The site on this target, an FeS cluster biogenesis domain-containing protein from Eubacteriales, mixes greasy and charged side chains along short strands and their flanking loops. A binder has to cover the hydrophobic groups without leaving nearby charges stripped of water and unpaired. All structures and binding outcomes here are model predictions, not measurements.

Target sequence: MSIELTQAAKDQLDKMLSDDRYMRIALNKTGCCNFTLDFYVDRMRSKDELIDVDGYGFLISELEKPILDSVVKIDYGRKGIFKDFRAVMR

Starting nanobody (VHH): QVQLQESGGGLVQPGGSLRLSCAASGSISSFSYMGWYRQVPGKERELVATILRRGRTGFADSARGRFTISRGNAKNTVYLQMNNLKPEDTAVYYCWSGSGSSIKDRTWGQGTQVTVSS

Predicted starting complex, target first:
Amino acid sequence: MSIELTQAAKDQLDKMLSDDRYMRIALNKTGCCNFTLDFYVDRMRSKDELIDVDGYGFLISELEKPILDSVVKIDYGRKGIFKDFRAVMR
Amino acid sequence: QVQLQESGGGLVQPGGSLRLSCAASGSISSFSYMGWYRQVPGKERELVATILRRGRTGFADSARGRFTISRGNAKNTVYLQMNNLKPEDTAVYYCWSGSGSSIKDRTWGQGTQVTVSS
Repeated sequence: MSIELTQAAKDQLDKMLSDDRYMRIALNKTGCCNFTLDFYVDRMRSKDELIDVDGYGFLISELEKPILDSVVKIDYGRKGIFKDFRAVMR
Repeated sequence: QVQLQESGGGLVQPGGSLRLSCAASGSISSFSYMGWYRQVPGKERELVATILRRGRTGFADSARGRFTISRGNAKNTVYLQMNNLKPEDTAVYYCWSGSGSSIKDRTWGQGTQVTVSS
């Protein structure tokens, strides 16, 4: 029911996050009917929500709230020639 | 199923301090995470501080450096220590508690008034 993190994601988050530094999930519309979720380190702001995903802190805005219901898992792995986070949707 | 009760609000002069408490009762798990919102009547609710189940904390810009958040030992209690208070900190402060990733599942308290005025 809750969003799960893969071990690869946890390992990367342990390297990147600290007090007052959390992973932002940002909706990025890339076309007429397409979107992506971008992941980057950020600080909490007054209009954010800070959610606990498997013990790690993630930041979202109002835009991401509806789509988070469809996220099953967050992984960290290959994305072309580099690695990045990605959401696995239901 | 979780009930939250805030306390510690009141009237204080600018530069003063207050410590808010939030006590959770009912079917709360040790994995719950908690935080504080504040709201001025007629304005949108503002996130102030969050403490995650692993103990990491986050603060909005307006609170960073002036407020601290901590969790009571084996009790489901959270404290917000507010220092160097300013008139713009005047609001009703609401404790919340959540489990899992869904914001919709968060439980809210009834609020405690903080007034910063000379």

Numbering is sequential along each chain and follows no antibody scheme. Each trial mutates the template, the best design so far, and is compared with it.

## Trial 1: L52V, I103D

With L52V in CDR2 and I103D in CDR3, the nanobody is much less likely to bind, by the model, and is not carried forward. Binder Leu52 lies against target Tyr22, Leu50 and Asp52, and binder Ile103 against target Glu49, Ile51, Ile60 and Lys65. The mutant cannot be placed reliably. A carboxylate beside isoleucines and a glutamate is plausibly costly, though the shorter valine may contribute.

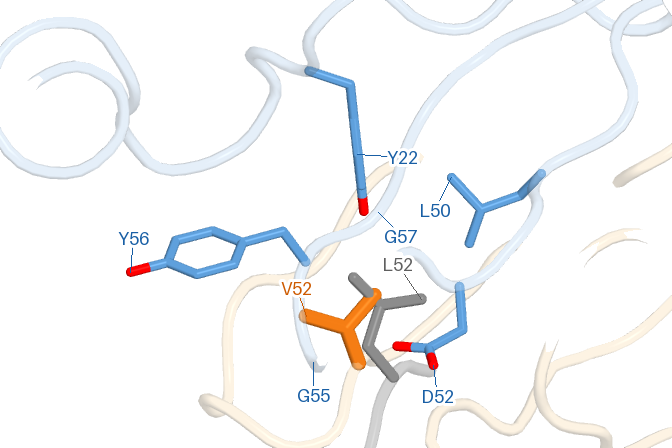
L52V near target Tyr22, Leu50 and Asp52, with the old side chain gray, the new one orange and target residues blue. Here and below, any dashes link polar atoms that lie close in one sampled model; the text counts only contacts that most of the models share.

## Trial 2: F59A, S101T

F59A in CDR2 and S101T in CDR3 give a much better predicted binder, which becomes the template. Binder Phe59 only grazes target Asp20 and Met44, whereas Ala59 hydrogen-bonds to Asp20 through its backbone, and nearby Ala60 and Asp61 gain contact with target Met44. Binder Thr101 adds target Ile51 to the existing Ile3 contact. Closer packing may outweigh the lost salt bridges to target Asp20 and Asp69.

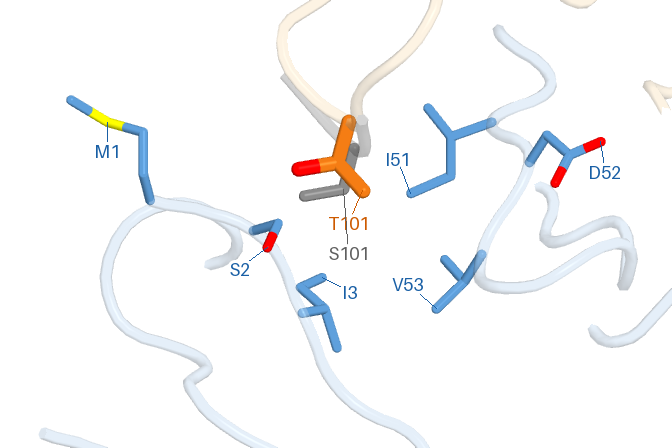
S101T near target Ile3, Ile51 and Asp52.

## Trial 3: Y33K, R54T

The combination of Y33K in CDR1 and R54T in CDR2 is expected to be a much weaker binder and is dropped. In the template, Tyr33 covers target Ile51 and Asp52, and Arg54 rests on target Gly55. No dependable complex emerges for the mutant. Lysine could pair with an aspartate, but probably replaces the ring's flat surface poorly; threonine also lacks arginine's reach.

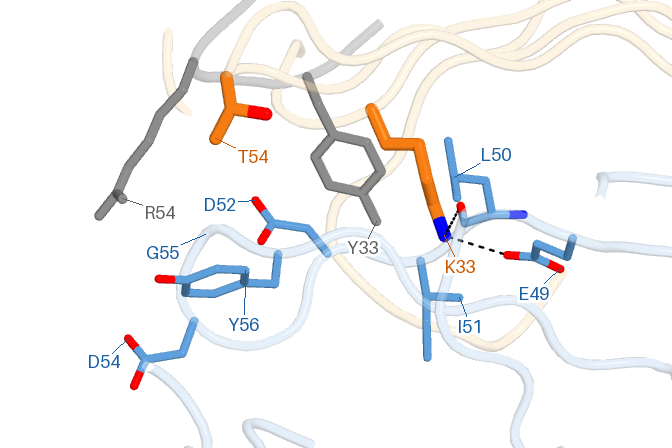
Y33K and R54T near target Ile51, Asp52 and Gly55.

## Trial 4: W96Y, G100A

Two CDR3 mutations, W96Y and G100A, yield a poorer predicted binder, so the template stands. Either aromatic residue at binder position 96 just brushes target Leu50, and Ala100 loses glycine's faint contact with target Asp52. Framework Tyr37 and Leu47 disengage from target Glu49, although binder Arg106 packs against it and Lys104 regains target Asp69. These mixed shifts offer no clear cause.

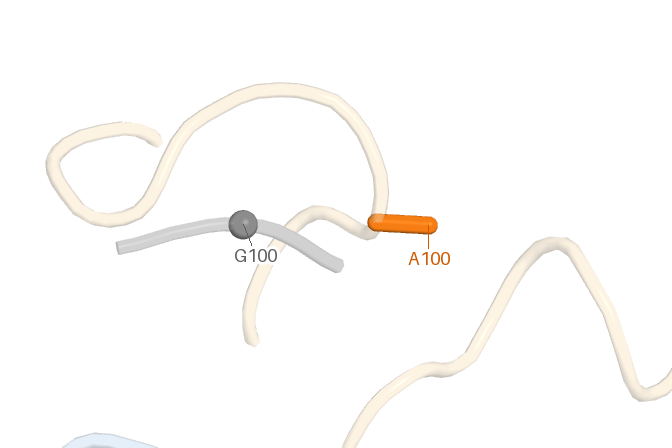
G100A, with no target residue close enough to be drawn.

## Trial 5: G58A, G98S, T101Y

G58A in CDR2, with G98S and T101Y in CDR3, leaves the design far less likely to bind, by the model, and all are discarded. Binder Gly58 forms a backbone hydrogen bond to target Tyr22, Gly98 has no lasting contact, and Thr101 sits against target Ile3 and Ile51. The mutant's position is uncertain. Added bulk at either contact, or lost glycine flexibility, could be responsible.

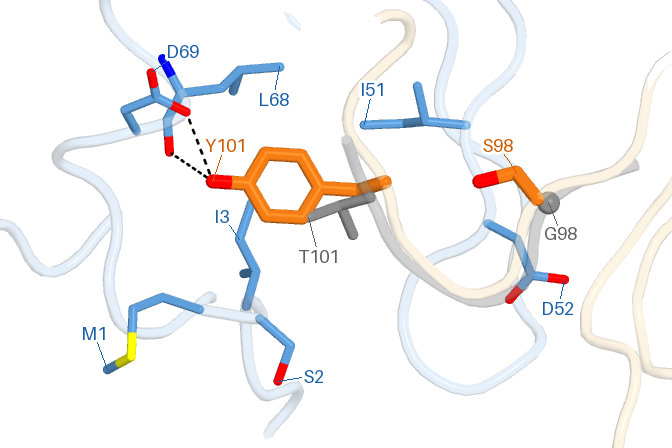
T101Y and G98S, shown with target Ile3, Ile51 and Asp52.

## Trial 6: R53S

The CDR2 mutant R53S is expected to be a stronger binder and takes over as the template. Binder Arg53 forms a salt bridge with target Asp52 and packs against Gly55. Ser53 keeps the backbone hydrogen bond to Asp52, and bonds to that carboxylate and the Gly55 backbone through its hydroxyl. A short polar group may serve this turn at less cost in flexibility and desolvation than arginine.

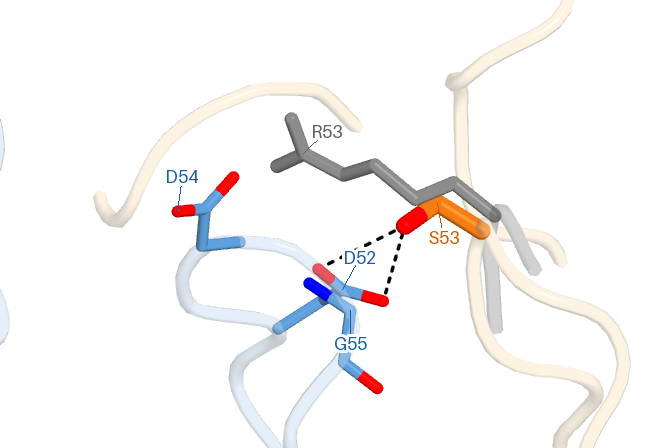
R53S near target Asp52, Asp54 and Gly55.

## Trial 7: S53N, A59V

Pairing S53N with A59V, both in CDR2, produces a much poorer predicted binder, and neither is kept. Binder Asn53 still bonds to target Asp52 but not to Gly55. Val59 loses alanine's backbone bond to target Asp20, while binder Thr57 and Gly58 lose theirs to target Asp20 and Tyr22. The larger side chains may unseat this stretch of CDR2, but their effects cannot be separated.

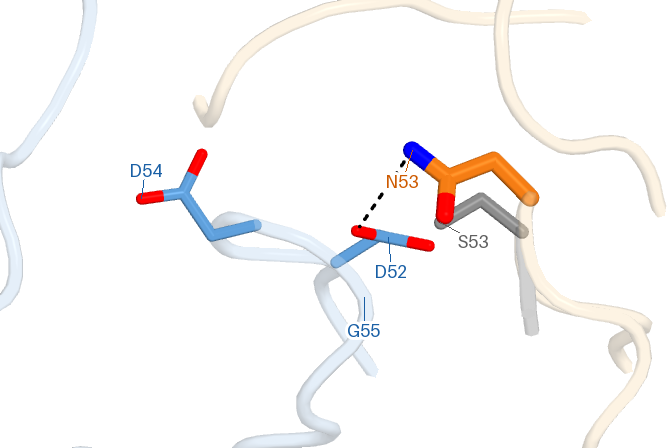
S53N near target Asp52, Asp54 and Gly55.

## Trial 8: Y33F, I103V

With Y33F in CDR1 and I103V in CDR3, the design is about as likely to bind, by the model, and the template is retained. Binder Phe33 keeps target Ile51 and Asp52 and adds Leu50, suggesting that the hydroxyl is dispensable. The smaller Val103 keeps target Glu49 but loses Ile51 and Lys65, and binder Arg106 loses its Glu49 salt bridge. Gains and losses may cancel.

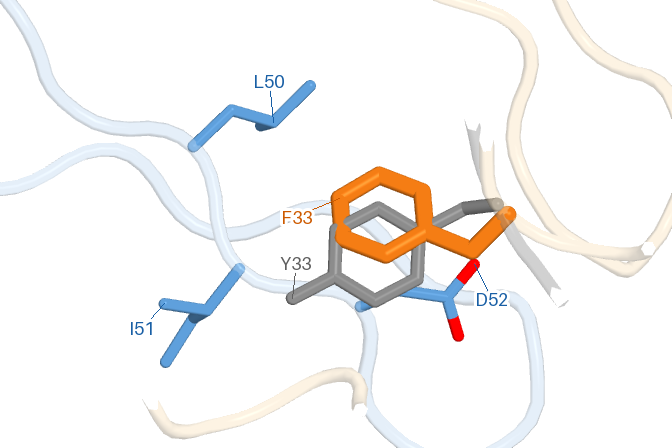
Y33F near target Leu50, Ile51 and Asp52.

## Trial 9: G58I, R106K

G58I in CDR2 and R106K in CDR3 make a far poorer predicted binder, which is set aside. Binder Gly58 bonds to target Tyr22, while Arg106 pairs with target Glu49 and bonds to the Leu50 backbone. The model finds no reliable arrangement for the mutant. Isoleucine may crowd a close backbone approach, and lysine, though still positive, lacks arginine's broad array of hydrogen-bond donors.

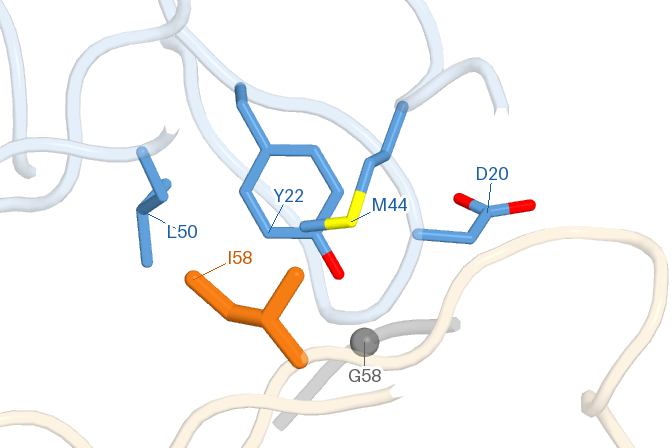
G58I near target Asp20, Tyr22, Met44 and Leu50.

## Trial 10: R56K, S99V, T101S

R56K in CDR2, together with S99V and T101S in CDR3, is expected to give a stronger binder, and all enter the template. Binder Arg56 contacts target Leu17 and Ser18; Lys56 instead bonds to the backbones of Ser18 and Arg21 and packs against Asp19 and Tyr22. Its ammonium group plausibly suits the loop's carbonyls. Binder Ser101 gives up target Met1 and Ile51 but bonds to the Ile3 and Asp52 backbones. Binder position 99 has no persistent contact in either form.

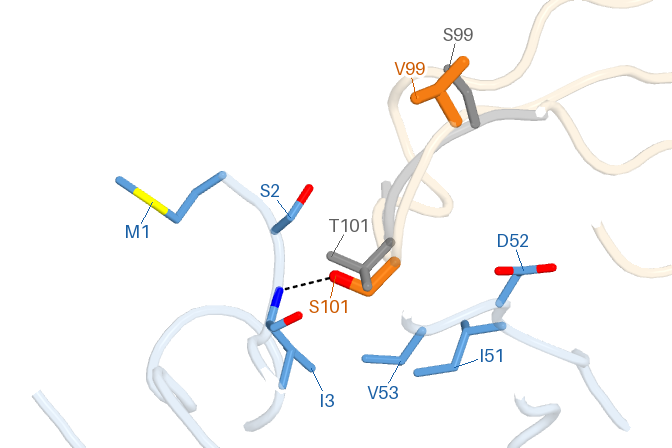
T101S and S99V, shown with target Ile3, Ile51 and Asp52.

## Trial 11: L52I, S101G

Introducing L52I in CDR2 and S101G in CDR3 gives a comparable predicted binder, so the template stays. Binder Ile52 trades target Leu50, Asp52 and Gly57 for Tyr56. Binder Gly101 loses its packing on target Ile3 but forms backbone bonds with Ile3 and Asp52, which need no side chain. Extra packing by binder Tyr33 on target Leu50 and Ile51 may compensate for the losses.

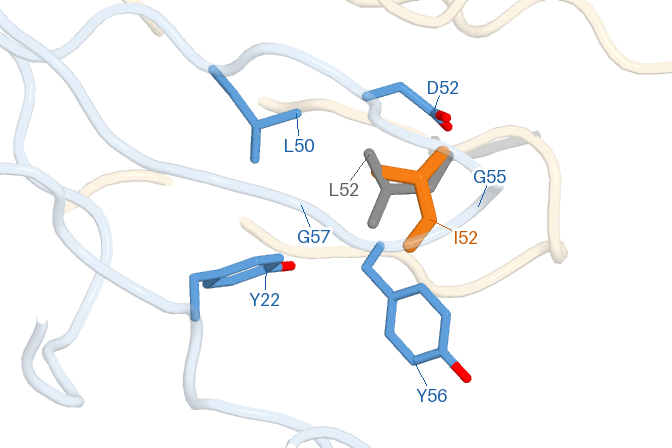
L52I near target Leu50, Asp52, Tyr56 and Gly57.

## Trial 12: F31S, I103L

After F31S in CDR1 and I103L in CDR3, the nanobody is more likely to bind, by the model, and becomes the template. Neither residue at binder position 31 holds a target contact. Leu103 keeps target Glu49, Ile51 and Lys65 but loses Ile60. Binder Tyr33 regains target Ile51 and Leu47 gains Glu49, while Ser53 loses Gly55. A subtle repacking is possible, but the contacts do not clearly explain the gain.

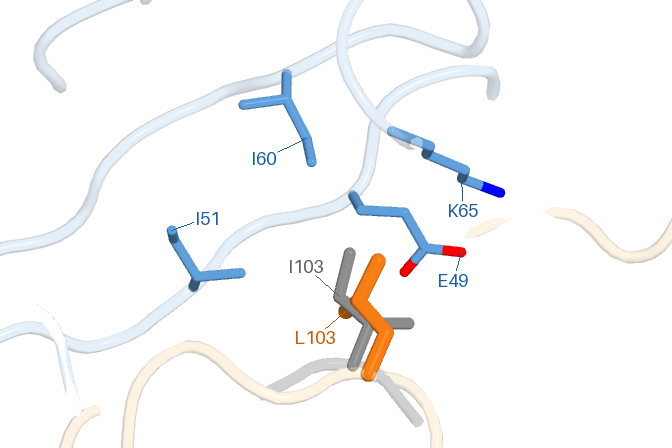
I103L near target Glu49, Ile51, Ile60 and Lys65.

## Trial 13: S32N, K56R, S101T

S32N in CDR1, K56R in CDR2 and S101T in CDR3 are together expected to make a weaker binder and are not adopted. Binder position 32 stays clear of the target. Arg56 returns to target Leu17 and Ser18, abandoning lysine's bonds to the Ser18 and Arg21 backbones. Binder Thr101 reaches target Met1, Ile51 and Leu68, but Leu103 loses Ile51. Since threonine also features in the predicted gain of trial 2, lysine's loss is the likelier cause, though it is not isolated.

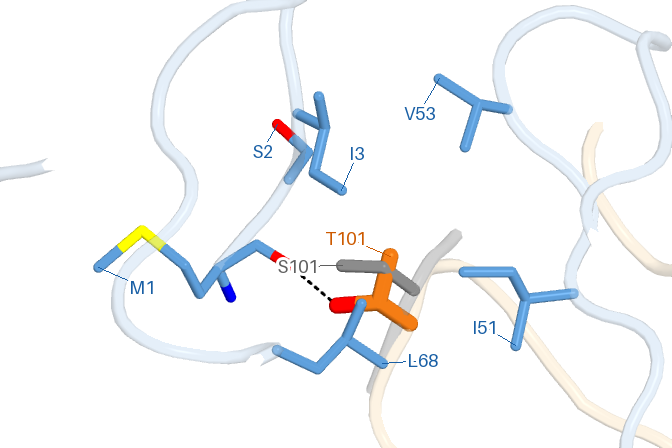
S101T near target Met1, Ile3, Ile51 and Leu68.

## Trial 14: A59F

A59F alone, in CDR2, makes the design much less likely to bind, by the model, and alanine is kept. Both residues only skim target Met44. With phenylalanine, however, binder Ala60 loses target Met44 and Arg45, and Asp61 loses its backbone bond to Met44, despite new contacts elsewhere with target Lys47 and Tyr22. A small residue here apparently lets the neighboring framework settle against the target, consistent with trials 2 and 7.

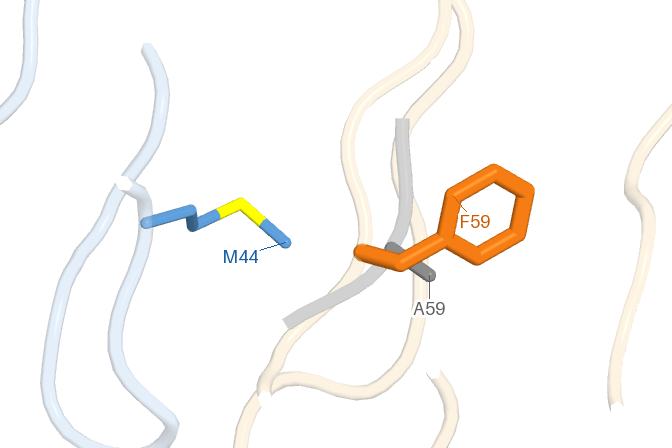
A59F near target Met44.

## Trial 15: Y33F, L52F

The design with Y33F in CDR1 and L52F in CDR2 is an equally good predicted binder, or nearly so, and the template is unchanged. Binder Phe33 again adds target Leu50, and Phe52 extends leucine's contacts to target Tyr22 and Met44. Meanwhile, framework Tyr37 and Arg45 lose their polar bonds to target Glu49, which may offset the wider hydrophobic cover.

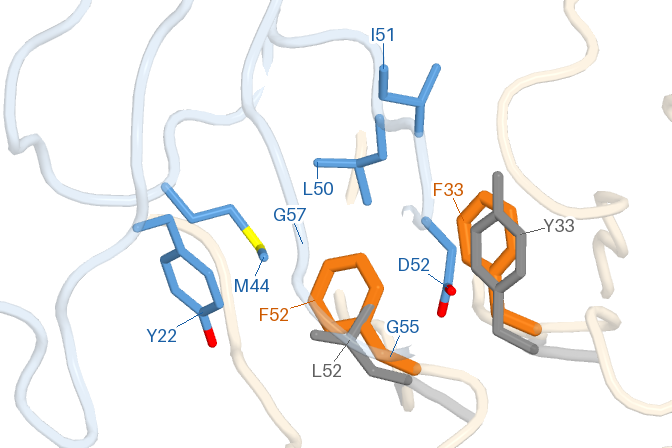
L52F and Y33F near target Tyr22, Met44, Leu50, Ile51 and Asp52.

## Trial 16: T50K

The CDR2 mutant T50K is expected to be a far weaker binder and is rejected. Binder Thr50 packs against target Leu50, and with lysine the model no longer settles on a complex. A long, charged side chain probably fits this hydrophobic contact poorly, even with target Glu49 nearby.

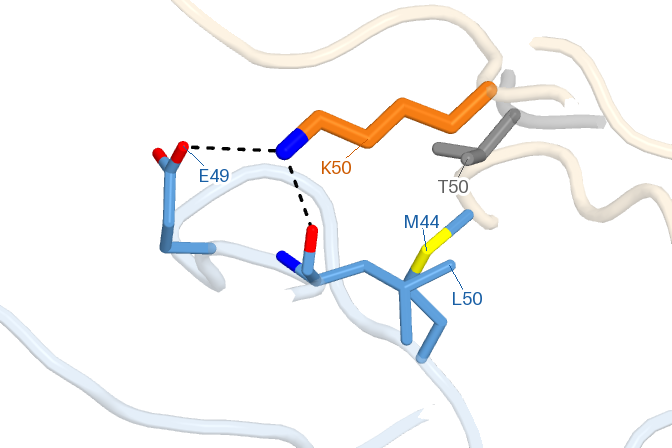
T50K near target Met44, Glu49 and Leu50.

## What the predictions favor

The best design comes from trial 12 and is a much better predicted binder than the starting nanobody, with a confidently modelled interface. It carries F31S, R53S, R56K, F59A, S99V and I103L.

Final sequence: QVQLQESGGGLVQPGGSLRLSCAASGSISSSSYMGWYRQVPGKERELVATILSRGKTGAADSARGRFTISRGNAKNTVYLQMNNLKPEDTAVYYCWSGVGSSLKDRTWGQGTQVTVSS

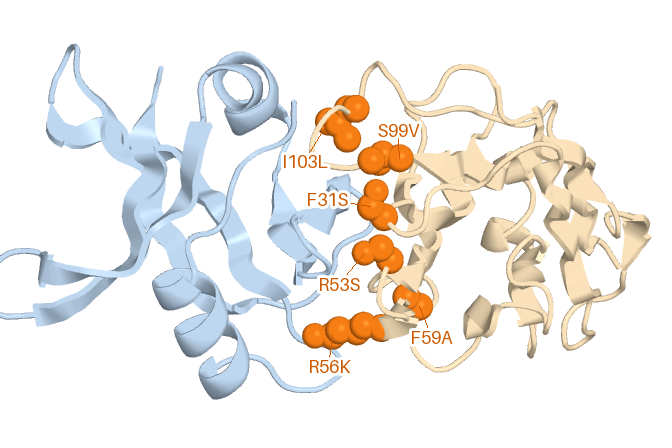
The whole final complex, with the target pale blue, the binder pale orange and side chains that differ from the start as orange spheres.

The interface centers on the target stretch from Glu49 to Asp52. The predictions favor covering it with an aromatic ring at binder position 33, threonine at 50, and hydrophobic side chains at 52 and 103, where several shapes are tolerated. Binder Tyr37, Arg45 and Arg106 supply polar partners for target Glu49, and serine at 53 suits target Asp52 better than arginine does.

Around this core, the predictions favor alanine at binder position 59, apparently letting Ala60 and Asp61 meet the target's Met44 loop. On evidence from combined mutations, they also favor Lys56 against the target's Ser18 to Arg21 loop, glycine at 58, and a small residue at 101 beside target Ile3. They argue against bulk at 59 and lysine at 50 and, less certainly, against bulk at 58 or 101 and charge at 33 or 103.